Designing a nanobody against a PilZ domain-containing protein

The target is a PilZ domain-containing protein from uncultured Oscillibacter sp.

Target sequence: MQMKERRKHSRITVNERAWIYHFEESASPSNLEDCLIVDISESGACIQCATCHQEGQPIAFTCQEIMENGLRPVVGVVMWSRRHAEGCWRHGIQFLGLSTQMLRRIQDQVIRAAGKGPGPDGK

Starting nanobody, numbered sequentially along the chain: EVQLVESGGGLVQPGGSLRLSCAASGRTSGINFMGWFRQAPGQEREFVALILFSTGRPDYSDSAKGRFTISRDNAKNTVYLQMNSLKPEDTGVYFCAALVRDPPITVYWGQGTQVTVSS

Modelled complex:
Amino acid sequence: MQMKERRKHSRITVNERAWIYHFEESASPSNLEDCLIVDISESGACIQCATCHQEGQPIAFTCQEIMENGLRPVVGVVMWSRRHAEGCWRHGIQFLGLSTQMLRRIQDQVIRAAGKGPGPDGK
Amino acid sequence: EVQLVESGGGLVQPGGSLRLSCAASGRTSGINFMGWFRQAPGQEREFVALILFSTGRPDYSDSAKGRFTISRDNAKNTVYLQMNSLKPEDTGVYFCAALVRDPPITVYWGQGTQVTVSS
């Protein structure tokens, strides 16, 4: 069923850290929420966090790879929200502003980071 | 089917001010937020400011805080970006974006207006 071609942007499963900020809350460092990148593609990401974010909500998103490219946090839009487990939510995020080329570079960097550790081959 | 038209860009000296406008037309009833992004040549498009339609709450990038003000005309689907204390690094094309929340969630972009800060 899954095609071998890239009909849509391929999503690669990772488990890398990211941080989000809610535009509807006060802008302060204490409002940054830790989350996990579950997968990432050339157009967006699936993230996992303890908080449910409403569909249509803008969020600010960053991760180490975004910072290493000299980029400020990017705006993402919550395209869907789904309860994954007790106290655990997954969200589909569409990034705004970043080119496909930059997103592909970030995707590659995230995959490389995930492959080095703590976890290539279960490490 | 939302159309966004930016205006108000131009050439200004460092320390000067500009006011950008973005008028939304078409099926605008579902707009959840509008905002401004900017892009310098060879750079990624970066967030500047947004305003939520439900609450009227603005939010800003760190580079915009204290210098820029986003506001909304309540009678129209028009947002403004007042830019004060402009710096050469503010140079770029400024794009308006609008998010329509009704499924499918859709983001619309304007064509952009050029802002140049140079002596």

Every structure here, and every gain, loss or tie, is a computational estimate rather than a measurement.

1. What happens when the binder takes G30->S, M34->A, L99->N and I105->P together? G30 and M34 have no stable contact with the target. In CDR3, L99 rests on target V77, and I105 on target E55 and M79. Result: The modelled interface deteriorates. P105 keeps its partners and adds target G56, but N99 only grazes target G56 and V77, and binder E44 loses contacts. A polar amide may suit the hydrophobic V77 poorly, though no swap is isolated.

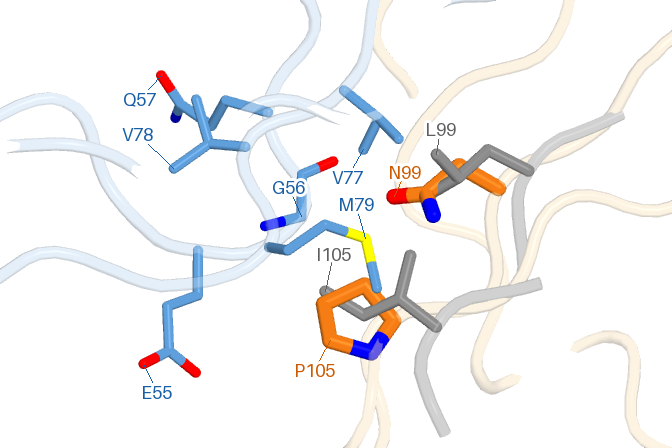
I105->P and L99->N near target E55, G56, V77 and M79, with old side chains gray, new ones orange and target residues blue. Each close-up shows one of several predicted models, with close polar atoms joined by dashes; the discussion ignores those that don't recur across predictions.

2. How does CDR2 respond to L50->V, R57->I and D59->Y? Binder L50 and D59 both touch target F23, and L50 also meets target P58. Binder R57 lies against target E24 and hydrogen-bonds to the backbone of F23 and E24. Result: The design scores far below the parent sequence. Y59 still meets target F23, but the shorter V50 keeps only target P58, and I57 has no lasting contact. Isoleucine's side chain cannot donate hydrogen bonds, which probably contributes.

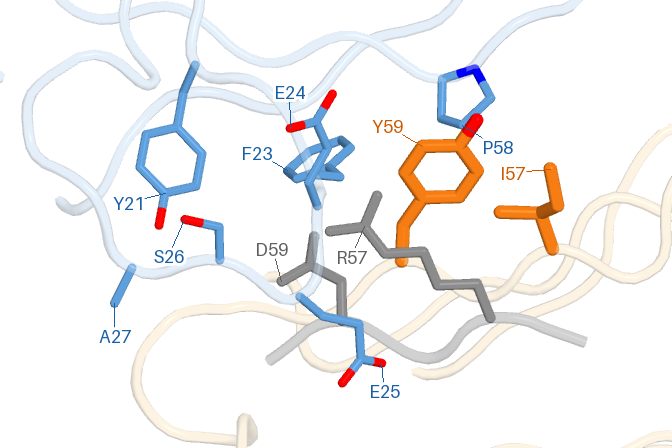
R57->I and D59->Y beside target F23, E24 and P58.

3. What does L52->F do alone? This CDR2 leucine sits against target E24 and P58. Result: The predicted effect is negative. The ring adds target F23, but binder R57 loses its hydrogen bond to that residue, and binder E44 leaves target L71. In this setting, the extra bulk may disturb its neighbor.

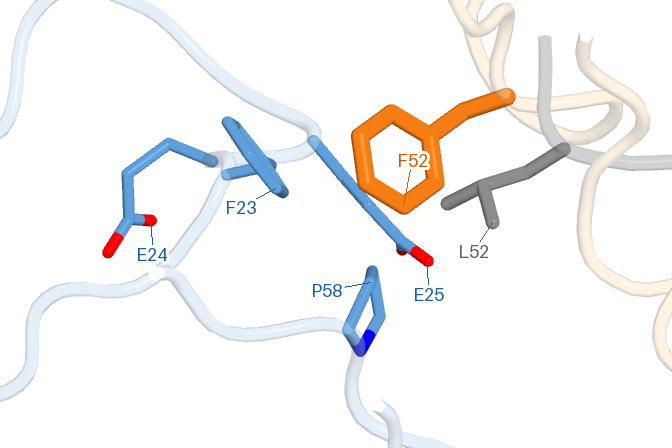
L52->F with target F23, E24, E25 and P58.

4. And F33->W, in CDR1? The phenylalanine covers target P58 and V77. Result: The prediction is essentially unchanged. The binder shifts, and W33 touches target P58 and L96 and hydrogen-bonds to the backbone of target G56. Binder N32 loses its own bond to G56, so gains and losses may cancel.

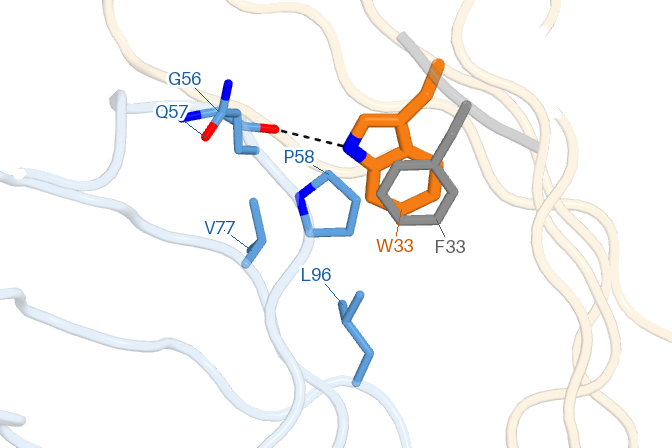
F33->W among target G56, P58, V77 and L96.

5. Where do R57->G, R101->N and I105->T lead? Binder R57 holds the backbone of target F23 and E24, R101 only brushes target Q54 to G56, and I105 leans on target E55 and M79. Result: The design comes out far behind in the prediction. N101 and T105 both hydrogen-bond to target E55, but G57 contacts nothing steadily, and in the shifted pose binder E44 loses its bonds to target S99. The new bonds apparently cannot offset those losses.

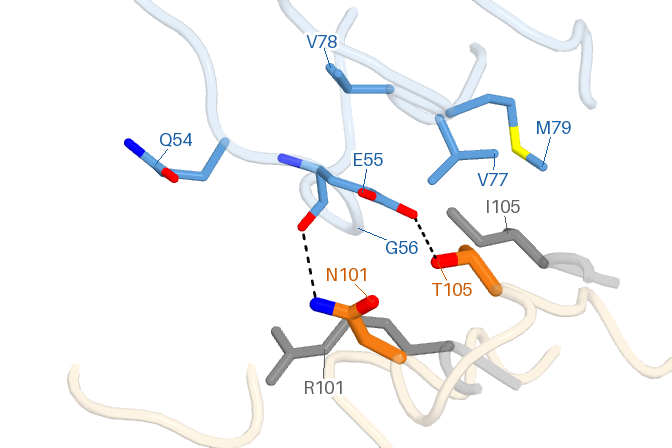
I105->T and R101->N near target Q54, E55, G56 and M79.

6. What about N32->T, L52->H and L99->W, one swap in each CDR? N32 hydrogen-bonds to the backbone of target G56, L52 touches target E24 and P58, and L99 touches target V77. Result: The modelled interface deteriorates sharply. The binder cannot be placed reliably, so there are no contacts to interpret. Tryptophan may be too large at 99, but that is a guess.

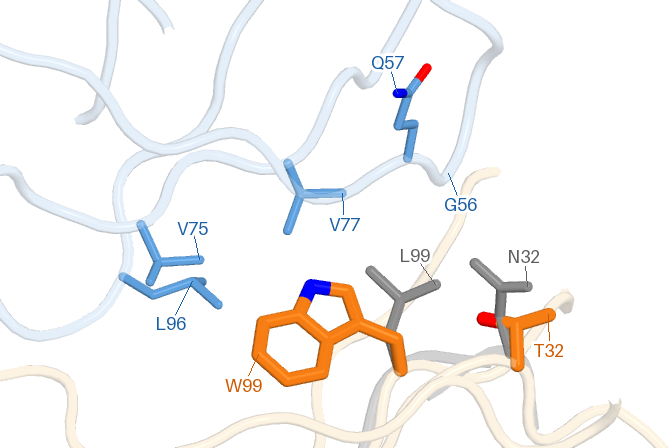
L99->W and N32->T overlaid on the parent's pose, near target G56, V75, V77 and L96.

7. Does D102->G matter? This CDR3 aspartate has no stable partner on the target. Result: The design scores level with the parent sequence. G102 has no partner either, which probably explains the tolerance, although binder R57 and W109 each lose a contact.

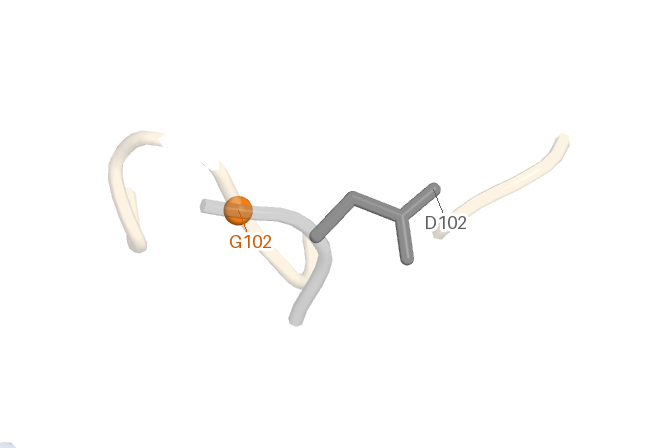
D102->G, with no target residue close enough to draw.

8. What follows from N32->K, L50->F, L52->V and R57->N? Binder N32 bonds to target G56, while the other three together cover target F23, E24 and P58. Result: The predicted effect is strongly negative. No trustworthy pose emerges, so the cause cannot be traced to any contact or single swap.

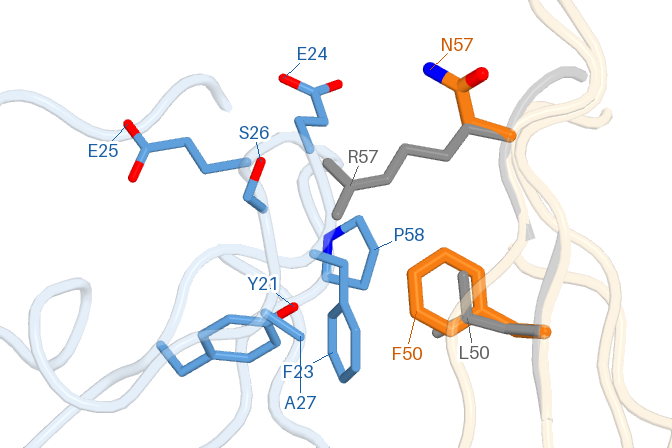
R57->N and L50->F overlaid on the parent's pose, near target F23, E24 and P58.

9. How do the chemically similar swaps L50->I, L52->I and R57->K fare alongside R101->H? The leucines share target P58, R57 bonds to the backbone of target F23 and E24, and R101 skims target Q54 to G56. Result: The set is predicted to diminish binding greatly. Both isoleucines keep the old contacts and H101 bonds to the backbone of target E55, but K57 has no steady partner. That lost grip may matter, though it could stem from the neighboring swaps as much as from lysine.

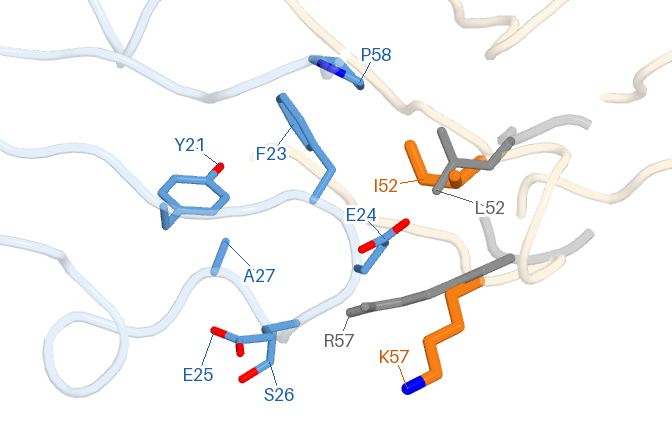
R57->K and L52->I beside target F23, E24 and P58.

10. What does R57->F do by itself? The arginine lies along target E24 and bonds to the backbone there and at target F23. Result: The design falls far behind in the prediction. F57 merely grazes target F23, and the framework's F37 and E44 lose contacts. This isolated swap suggests that the exposed backbone here favors a hydrogen-bond donor over a nonpolar ring.

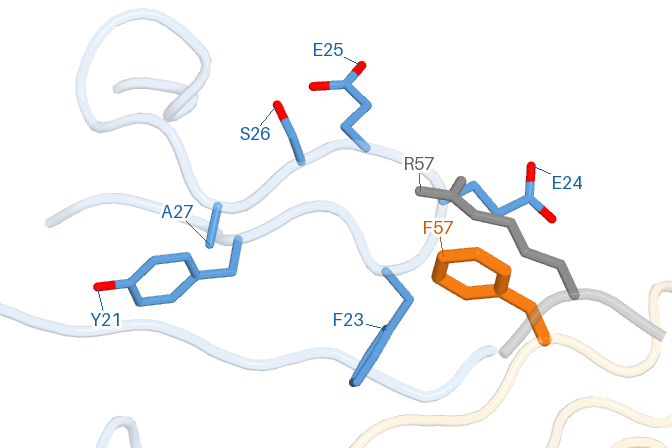
R57->F near target F23, E24 and E25.

11. How about R57->H, D59->V, R101->H and V107->L? Binder R57 engages target F23 and E24, D59 touches target F23, R101 is barely in contact, and V107 rests on target L96. Result: The design scores well below the parent sequence, by a large margin. Yet H57 keeps both backbone bonds, V59 and L107 keep their partners, and H101 meets target E55. Binder F37 and E44 lose some packing, but the contacts do not explain so large a drop.

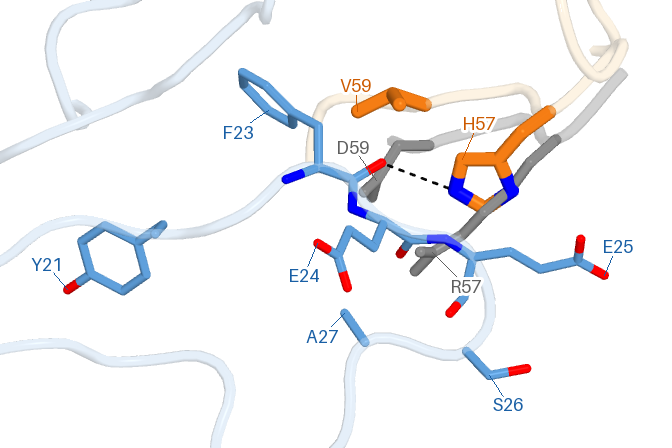
R57->H and D59->V beside target F23 and E24.

12. What comes of L99->V alone? The leucine's partner is target V77. Result: The modelled interface improves, and this design becomes the parent sequence. V99 still touches target V77, while the binder resettles: its F37 trades target V75 for G97, and its E44 trades target L71 and L98 for T100. A smaller side chain that remains hydrophobic may let the surfaces seat better.

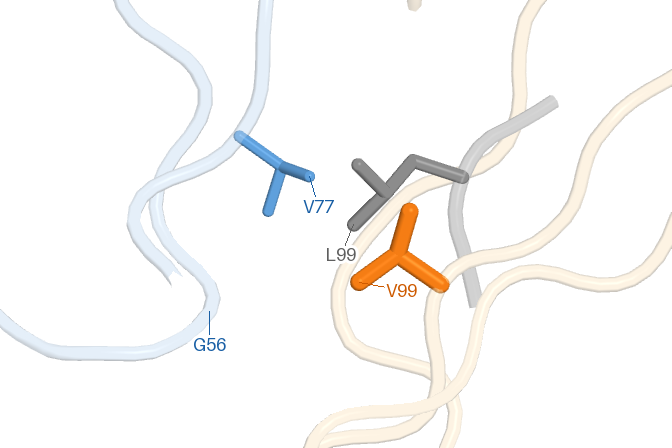
L99->V with target G56 and V77.

13. What does R57->K do in this new parent? Here the arginine only lies against target E24. Result: The predicted effect is neutral, and the parent keeps R57. K57 touches target E24 and hydrogen-bonds to the backbone of target F23. Lysine, also long and positive, seems an adequate substitute in this setting.

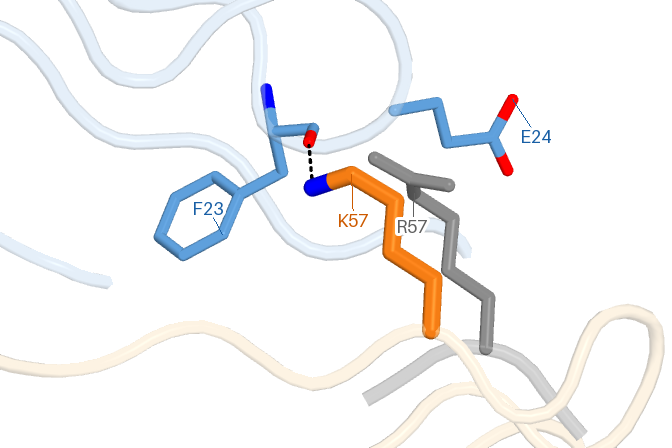
R57->K beside target F23 and E24.

14. What happens with N32->R, L52->F and D59->Y together? In the parent, N32 bonds to the backbone of target G56, L52 touches target P58, and D59 touches target F23. Result: The design comes out ahead in the prediction, and all three swaps carry forward. In a shifted pose, R32 forms a salt bridge with target E25 and hydrogen bonds along target Q54 to Q57. F52 spreads over target F23 to E25 and P58, while Y59 adds a bond to the backbone of target E24. More positive charge plausibly suits this acidic surface. F52 and Y59 each appeared in designs that fell behind, so context seems to matter, and no swap earns the credit alone.

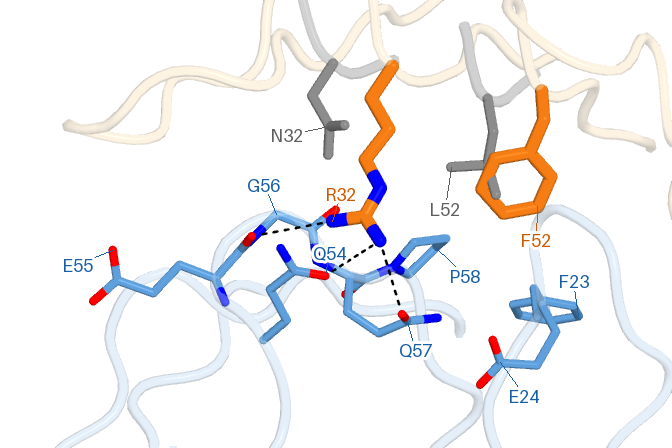
N32->R and L52->F near target F23, E24, Q54, G56 and P58.

15. What is the effect of F33->W, D102->G, P103->R and I105->P? Binder F33 now touches target P58, D102 has no stable contact, P103 grazes target E55, and I105 covers target E55, G56 and M79. Result: The combination is predicted to boost binding, and all four swaps are kept. R103 forms a salt bridge with target E55, which G102 just brushes. W33 bonds to the backbone of target G56 and spans target P58, V77 and L96, while P105 keeps the isoleucine's partners. Charge pairing and broader packing probably help, though their shares cannot be separated.

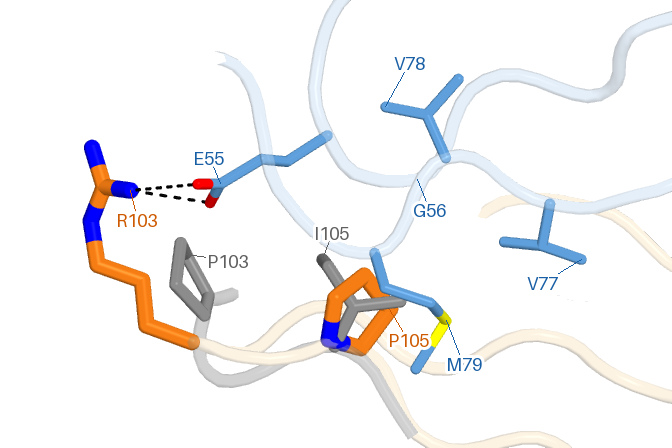
I105->P and P103->R near target E55, G56 and M79.

This last design is the best overall, scoring far above the start with a confidently modelled interface. It carries N32->R, F33->W, L52->F, D59->Y, L99->V, D102->G, P103->R and I105->P.

Final sequence: EVQLVESGGGLVQPGGSLRLSCAASGRTSGIRWMGWFRQAPGQEREFVALIFFSTGRPYYSDSAKGRFTISRDNAKNTVYLQMNSLKPEDTGVYFCAAVVRGRPPTVYWGQGTQVTVSS

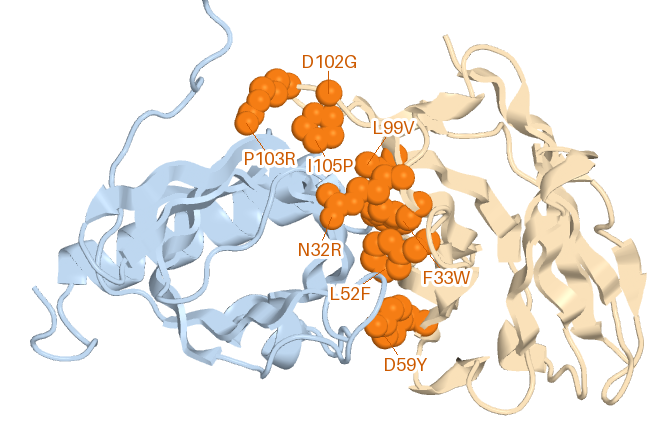
The final complex, with the target pale blue, the binder pale orange and side chains that differ from the start as orange spheres.

What does this target want from a binder? The predictions favor hydrophobic cover for target V75, V77 and L96, supplied by binder W33, F37, F47, V107, W109 and a compact V99. Around target F23, E24 and P58, they favor binder L50 with aromatic rings at 52 and 59, although those rings came out ahead only together with R32. Positive charges at binder 32 and 103 pair with target E25 and E55. Binder 57 suits a long, positive hydrogen-bond donor, and in the final model its arginine bonds to the backbone of target A27. The framework matters too, with binder E44 bonding to target S99.

The predictions disfavor a nonpolar ring at binder 57 and, less certainly, isoleucine or glycine there and a polar or very large residue at 99. They also warn against judging by added contacts alone, since a swap that gains one partner can cost its neighbors theirs.